Biochemist: The target is a DUF2513 domain-containing protein from Gammaproteobacteria: MENIEKFNLTVSEILSRSYESFPSEIDFYYRDIAFSVAQYYGEDYFQDNGLNLEVICRDTMTWLEQAGYLWLRFPVGQEQSHGVRLSPKALELMNMIPTSLDQKKSIGDILLGGVKETGKLGALDAIKALLSAGVTLIGS

The starting design is a 94-residue minibinder: GETEEERKKRREKLVELLKRMLQHMIVNQKLIKQLEEKYGKGSPEVKRERESFLKEMKDLHKKNKPKIPFEEVKKKLLKSPEAFKEFIEEVKKQ

Predicted complex (target, then binder):
Amino acid sequence: MENIEKFNLTVSEILSRSYESFPSEIDFYYRDIAFSVAQYYGEDYFQDNGLNLEVICRDTMTWLEQAGYLWLRFPVGQEQSHGVRLSPKALELMNMIPTSLDQKKSIGDILLGGVKETGKLGALDAIKALLSAGVTLIGS
Amino acid sequence: GETEEERKKRREKLVELLKRMLQHMIVNQKLIKQLEEKYGKGSPEVKRERESFLKEMKDLHKKNKPKIPFEEVKKKLLKSPEAFKEFIEEVKKQ
Repeated sequence: MENIEKFNLTVSEILSRSYESFPSEIDFYYRDIAFSVAQYYGEDYFQDNGLNLEVICRDTMTWLEQAGYLWLRFPVGQEQSHGVRLSPKALELMNMIPTSLDQKKSIGDILLGGVKETGKLGALDAIKALLSAGVTLIGS
Repeated sequence: GETEEERKKRREKLVELLKRMLQHMIVNQKLIKQLEEKYGKGSPEVKRERESFLKEMKDLHKKNKPKIPFEEVKKKLLKSPEAFKEFIEEVKKQ
């Protein structure tokens, strides 16, 4: 089972919520993010996989901060994060209109569509485009 | 006055919230069993997780602003998932 897909959907949920509230900081429980990610797999997926998705979310928060996508006022916590906001680079990436996808919405607007409007494949495509562009913008 | 349409919409939102809480209960019970096996039933780790679960559900309730007070929901959260399912069905009938 590929953790990278779960990571990408977790990034999608974290960044879209941060984008929606920008410039206001957000707080969230990792288990709540895990619940949202589970919806991409079906109604009962969370019951069997929620704890694993919660661990993935906590690890994803660490990665997103270290990679320069998020500014955190408080360190990554055990159960939740506080004071989460998009970095300037992440905001720029979320506002991009990806030329590789055949449509005119920004990545941020695509991700806000979630399970129902955008669906799993659409969200994964958008996140892959974002992360690819992020390697160039953030550097290595 | 609230209209019939507004009451139905409000009930549907409440049912959605309660169903979400039920899923969290099921996950929490699995975690509690793991912690009890590792640390013991009366351990600080188990007590902390039980308290954390209720704080998370209280915050979820606060974010959704349902008409039902959290203290009433909390009484149901302290019971079994089966009892909570019955509570959801009662709410659907109102």

How does it sit?

Structural biologist: All structures and outcomes here are computed, not measured. On the binder's first helix, Gln23, His24, Ile26, Val27 and Leu31 cover a patch around target Phe35, Phe46, Gln47 and Leu51. Binder Arg20 and Lys30 flank it, forming salt bridges with target Asp32 and Asp48 respectively. On the binder's second helix, Glu49 pairs with target Arg31, Ser52 hydrogen-bonds to target Glu79, and Glu56 and Asp59 rest against target Tyr29.

Biochemist: Each trial mutates the running best binder, initially this one. What does Gln23Ala + His24Phe do?

Structural biologist: It ranks far worse, and cannot be placed reliably on the target. Binder Gln23 originally lies against target Phe35 and Phe46, and binder His24 against target Arg31 and Phe46. Alanine removes most of one side chain, while phenylalanine replaces a polar ring with a larger, nonpolar one. Either could be responsible.

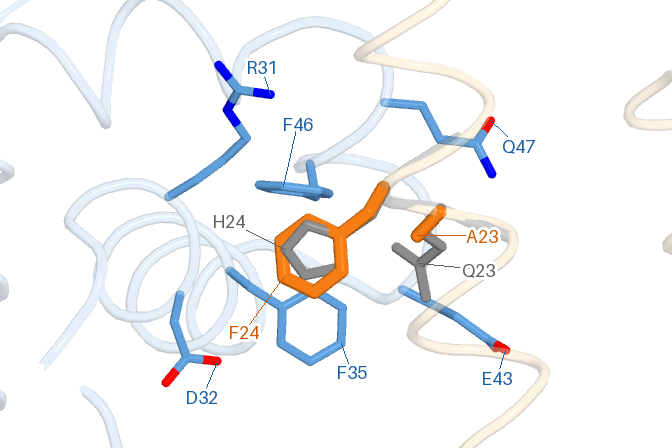
Gln23Ala + His24Phe overlaid on the earlier pose, with old side chains gray, new ones orange and target residues, including Phe35 and Phe46, blue. In every panel, a dashed line is a polar contact in that particular model; only those that persist from model to model count as bonds in the text.

Biochemist: What about Lys30His + Glu49Asp?

Structural biologist: Predicted binding is much weaker, with no dependable pose. Both positions originally make salt bridges. Histidine is mostly neutral and aspartate has less reach than glutamate, so the pairings with target Asp48 and Arg31 may both suffer.

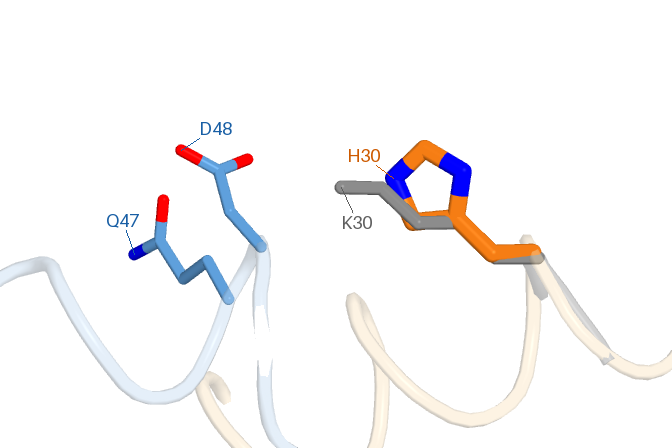
Lys30His overlaid on the earlier pose, beside target Gln47 and Asp48.

Biochemist: And Arg20Phe + Val27Arg?

Structural biologist: Computed binding drops sharply, and the binder's placement is uncertain. Phenylalanine cannot keep the salt bridge to target Asp32, and arginine brings charge to where valine meets target Phe46 and Leu51. Both are plausible costs.

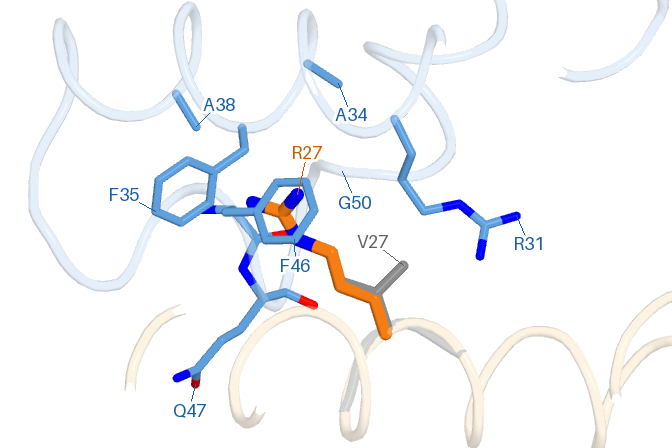
Val27Arg overlaid on the earlier pose, near target Arg31, Phe46 and Gln47.

Biochemist: How does Gln23Arg + Ile26Leu fare?

Structural biologist: It ranks much worse, leaving no trustworthy structure. A long, charged side chain may suit target Phe35 and Phe46 poorly, and leucine's different branching may alter the fit against target Gln47.

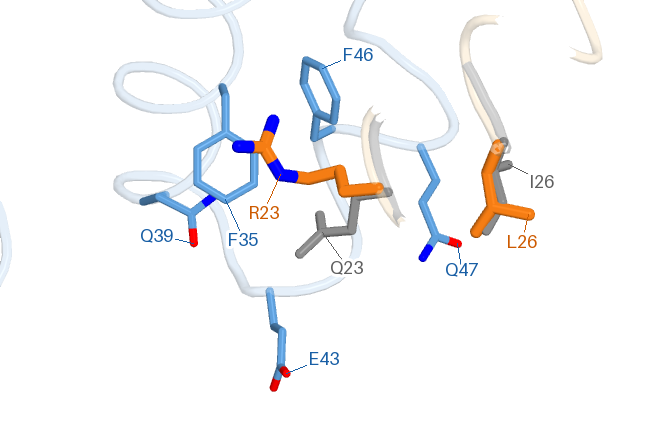
Gln23Arg + Ile26Leu overlaid on the earlier pose, near target Phe35, Phe46 and Gln47.

Biochemist: What happens with Val27Ile + Glu56Asp?

Structural biologist: Predicted binding is far weaker, and no clear pose emerges. Isoleucine adds a carbon beside target Phe46 and Leu51, while aspartate removes one beside target Tyr29. The starting contacts do not explain so large an effect from such conservative mutations.

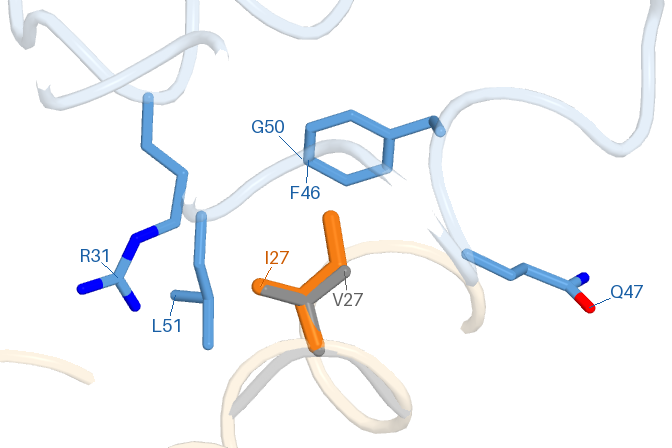
Val27Ile overlaid on the earlier pose, near target Phe46, Gln47 and Leu51.

Biochemist: And with Arg20Asn + Leu31Ile?

Structural biologist: Computed binding falls steeply, with the arrangement left in doubt. Asparagine lacks the charge that pairs with target Asp32, and perhaps the length to lie along target Phe35. Isoleucine, branching nearer the backbone, may also meet target Leu51 less well.

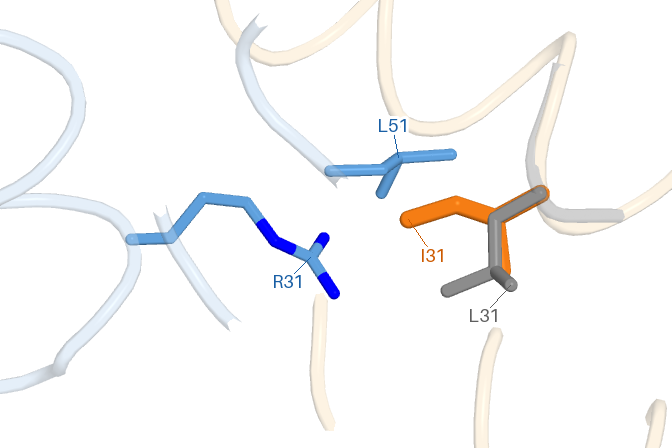
Leu31Ile overlaid on the earlier pose, beside target Arg31 and Leu51.

Biochemist: Where does His24Trp + Asn28Gln rank?

Structural biologist: Far worse than the start, without a reliable placement. Tryptophan may be too bulky for histidine's place against target Arg31 and Phe46. Binder Asn28 only grazes target Arg31, but its mutation could contribute too.

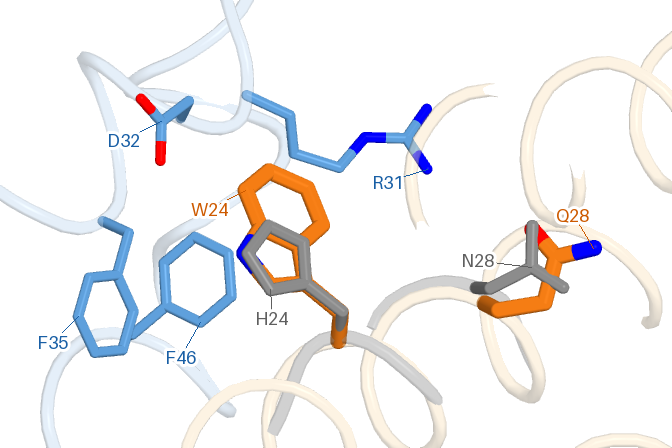
His24Trp + Asn28Gln overlaid on the earlier pose, near target Arg31, Asp32 and Phe46.

Biochemist: What comes of Arg20Val + Lys55Tyr?

Structural biologist: Much weaker predicted binding, and an unresolved pose. Binder Lys55 hardly reaches target Tyr29, so the likelier cost is losing arginine's contacts with target Asp32 and Phe35. That fits the other replacements of binder Arg20, though none comes alone.

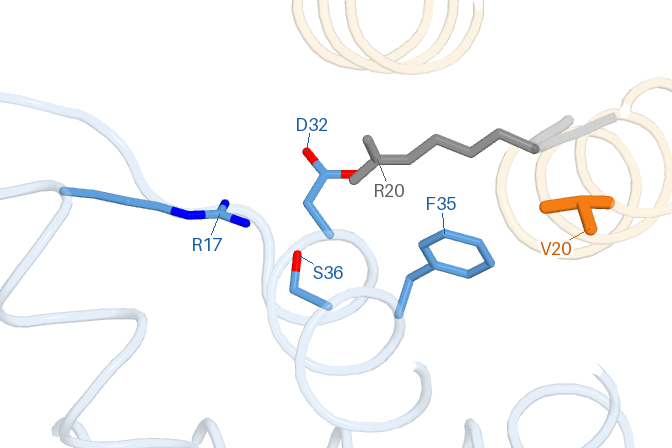
Arg20Val with target Arg17, Asp32, Phe35 and Ser36.

Biochemist: What about Glu56His + Asp59Tyr?

Structural biologist: It ranks far better and becomes the running best, so both mutations carry forward. Both new rings lie against target Tyr29. Binder Tyr59 hydrogen-bonds to the backbone of target Asp27, replacing aspartate's bond to target Tyr29, and binder His56 and His24 gain hydrogen bonds to target Asp32. Replacing negative charges with rings plausibly suits this acidic, aromatic surface, but neither mutation can take the credit alone.

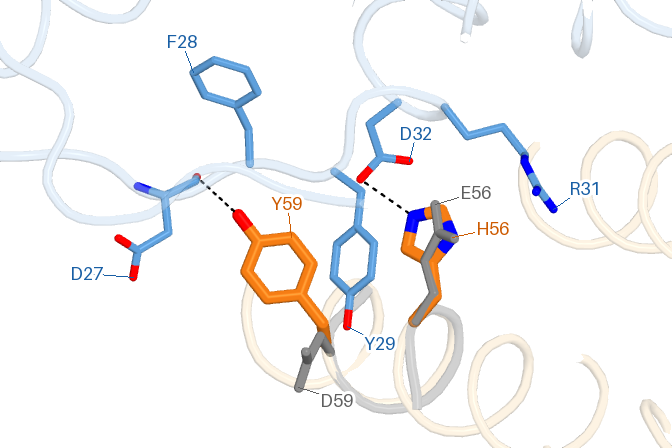
Glu56His + Asp59Tyr with target Asp27, Tyr29 and Asp32.

Biochemist: On that design, what does Ser52Lys + His56Tyr do?

Structural biologist: Computed binding goes down. Lysine turns the hydrogen bond with target Glu79 into a salt bridge, and tyrosine touches target Tyr29 and Arg31 while still bonding to target Asp32. Binder Tyr59 and Lys63 also engage that aspartate, but binder His24 loses its bond there and its contact with target Arg31. Those losses may outweigh the gains.

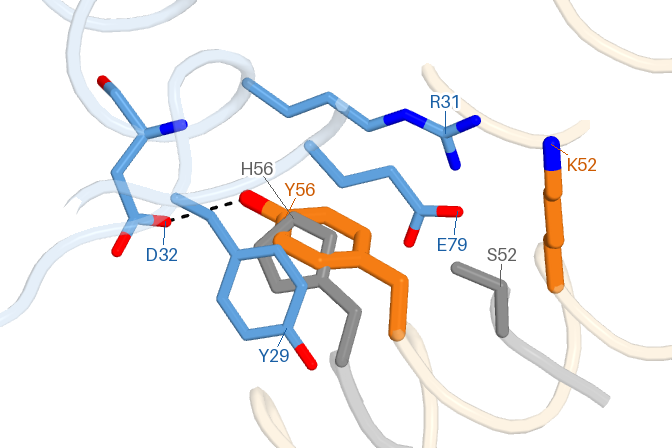
Ser52Lys + His56Tyr with target Tyr29, Arg31, Asp32 and Glu79.

Biochemist: And Val27Tyr + Glu49Tyr?

Structural biologist: That ranks far worse than the running best. Binder Tyr27 reaches target Arg31 and Gly50 and adds hydrogen bonds, including to the backbone of target Leu51. However, binder Gln23 comes off target Phe46 and binder Leu31 off target Leu51, suggesting that the ring displaces its neighbors. Binder Tyr49 merely brushes target Arg31, where glutamate makes a salt bridge.

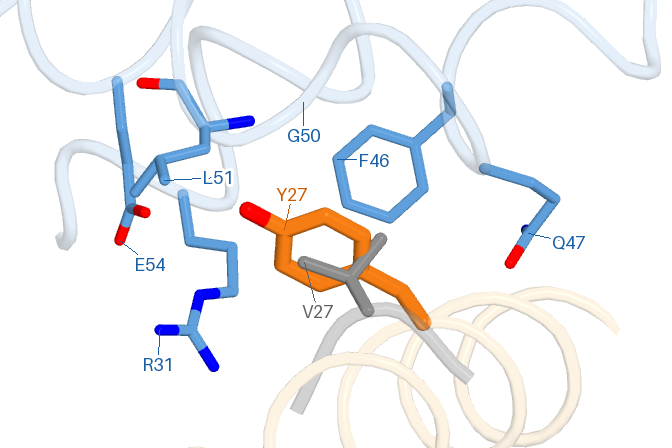
Val27Tyr with target Arg31, Phe46, Gly50 and Leu51.

Biochemist: How does Val27Ile + Lys55Tyr compare?

Structural biologist: Predicted binding is weaker. Isoleucine stays against target Phe46 and Leu51 but trades target Gln47 for Gly50. Binder position 55 remains at the fringe of target Tyr29. The extra bulk at binder position 27 is a possible cause.

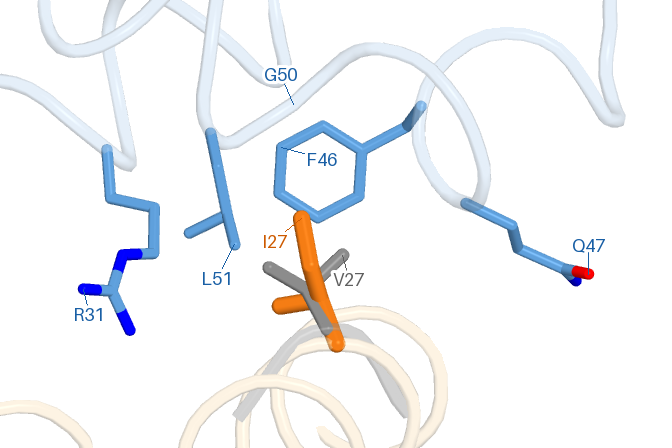
Val27Ile with target Phe46, Gln47, Gly50 and Leu51.

Biochemist: What about Ser52His + Lys55Glu?

Structural biologist: It ranks about the same, and the running best stays. Histidine exchanges serine's hydrogen bond to target Glu79 for contact with target Tyr29 and Glu79, perhaps an even trade. Glutamate, like the lysine it replaces, scarcely meets the target.

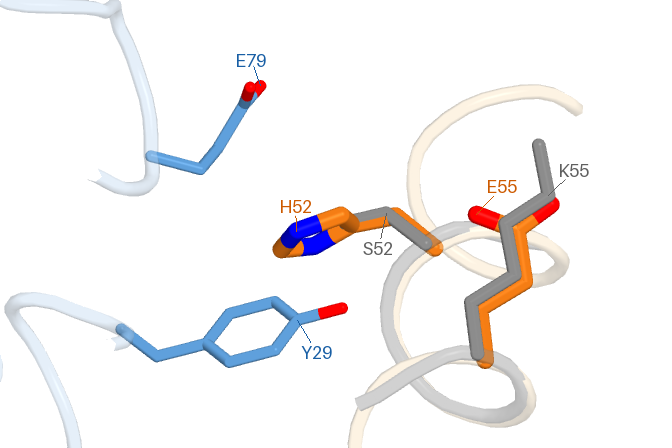
Ser52His + Lys55Glu with target Tyr29 and Glu79.

Biochemist: And Val27Ile + Asn28Tyr?

Structural biologist: Computed binding goes down. Isoleucine keeps valine's partners and adds target Gly50, while tyrosine finds no lasting contact in place of asparagine's faint one with target Arg31. Binder Glu49 even loses its closeness to the like-charged target Glu79, so the contacts do not explain the decline.

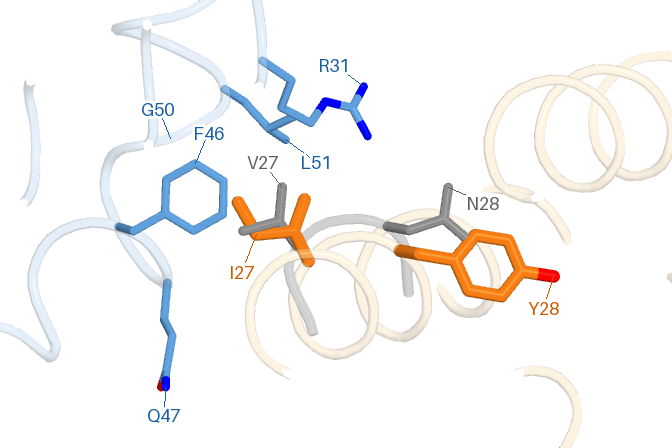
Val27Ile + Asn28Tyr with target Arg31, Phe46, Gly50 and Leu51.

Biochemist: How does Val27Lys + Leu60Tyr turn out?

Structural biologist: Predicted binding is far weaker, and the binder has no convincing position on the target. Binder Leu60 only skims target Asp32 beforehand, whereas binder Val27 sits against target Phe46, Gln47 and Leu51. A long, charged lysine probably suits that largely nonpolar spot poorly, although the new tyrosine may share the blame.

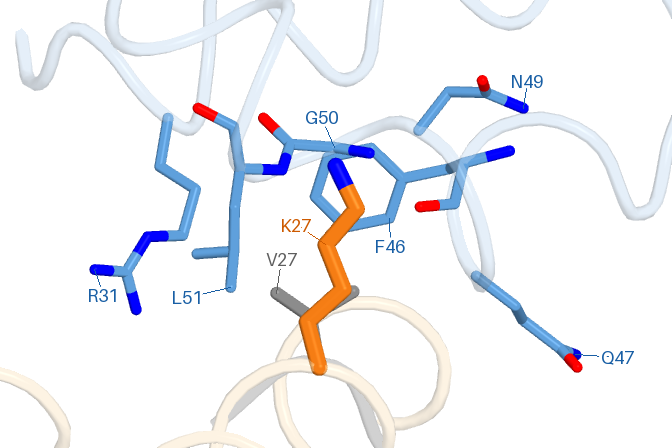
Val27Lys overlaid on the earlier pose, near target Phe46, Gln47 and Leu51.

Biochemist: What does Glu16Gln + Val27Tyr give?

Structural biologist: A design that ranks worse. Binder position 16 makes no consistent contact either way. Binder Tyr27 and Arg20 gain hydrogen bonds, but binder Gln23 and Leu31 again lose target Phe46 and Leu51, and binder Lys30 loses its bond to the backbone of target Gln47. The decline is smaller than with Val27Tyr + Glu49Tyr, hinting that binder Glu49 matters.

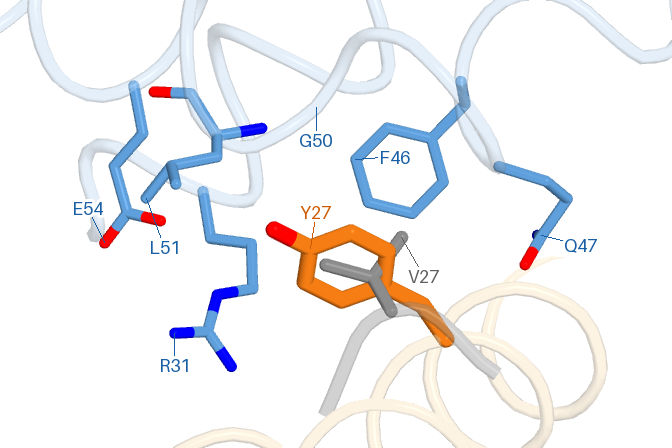
Val27Tyr with target Arg31, Phe46, Gln47 and Leu51.

Biochemist: What happens with Asn28Thr + His56Met?

Structural biologist: Computed binding goes up, and both mutations are kept in the new running best. Methionine gives up histidine's contacts with target Asp32, stays against target Tyr29 and adds target Arg31. Binder His24 keeps its own bond to target Asp32, and binder Arg20 gains one to target Ser36. Threonine, like asparagine, only grazes target Arg31. Flexible methionine may fill the space without disturbing binder His24, but its effect cannot be separated from threonine's.

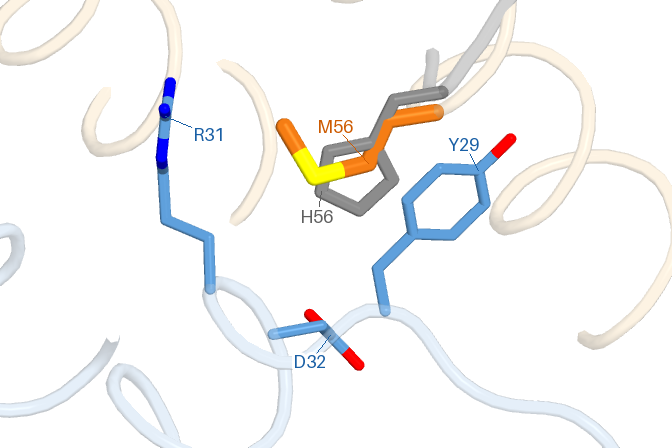
His56Met with target Tyr29, Arg31 and Asp32.

Biochemist: And Leu31Gly + Leu60Lys?

Structural biologist: It ranks far worse. Lysine forms a salt bridge with target Asp32, which leucine hardly reaches, and binder Thr28 gains a hydrogen bond to target Arg31. But glycine nearly abandons target Leu51, binder Arg20 loses its bond to target Ser36, and binder Gln23 loses its contacts with target Gln47. Glycine has no side chain and tends to destabilize helices, so it may loosen this whole face of the binder.

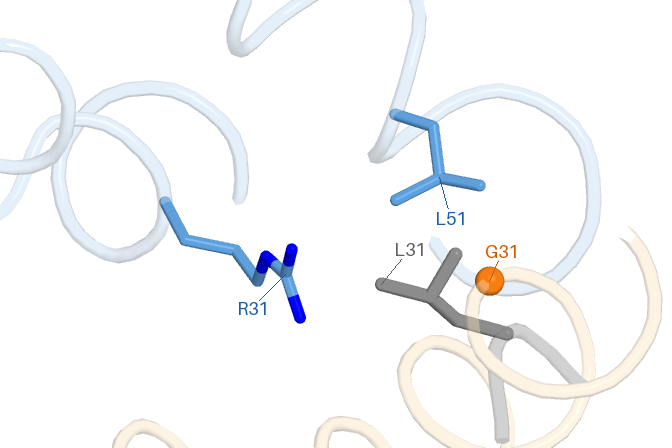
Leu31Gly with target Arg31 and Leu51.

Biochemist: Which design is best overall?

Structural biologist: The one carrying Asn28Thr + Glu56Met + Asp59Tyr relative to the start. It ranks far better than the starting design, and its interface is predicted with confidence. Its sequence is: GETEEERKKRREKLVELLKRMLQHMIVTQKLIKQLEEKYGKGSPEVKRERESFLKMMKYLHKKNKPKIPFEEVKKKLLKSPEAFKEFIEEVKKQ

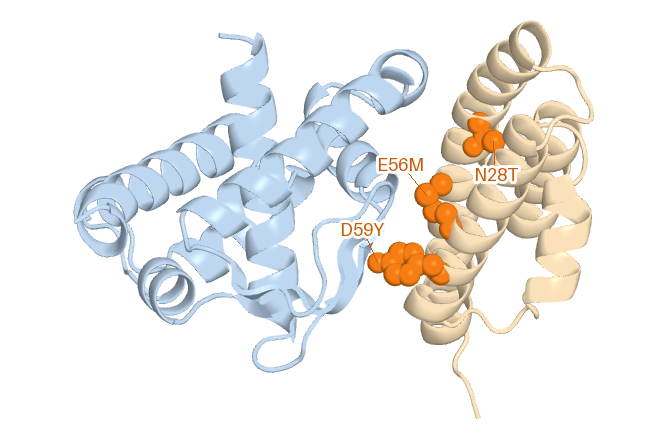
The whole final complex, with the target pale blue, the binder pale orange and the side chains from Asn28Thr + Glu56Met + Asp59Tyr as orange spheres.

Biochemist: So what does this target want from a binder?

Structural biologist: The predictions favor keeping the binder's first helix closely fitted to target Phe35, Phe46, Gln47 and Leu51. That means polar Gln23 and His24, a small nonpolar Val27, and aliphatic Ile26 and Leu31. They also favor complementary charges around that patch, with binder Arg20, Lys30 and Glu49 facing target Asp32, Asp48 and Arg31 respectively.

On the binder's second helix, they favor replacing the acids beside target Tyr29, with methionine or histidine at position 56 and tyrosine at 59, which can also bond to the target backbone. Binder positions 52 and 55 seem to tolerate some change.

They argue against larger or charged side chains at binder position 27, bigger rings at 24, glycine at 31 and giving up the flanking salt bridges. Added polar contacts do not reliably make up for lost packing. Since every trial pairs two mutations, these preferences for single positions remain inferences.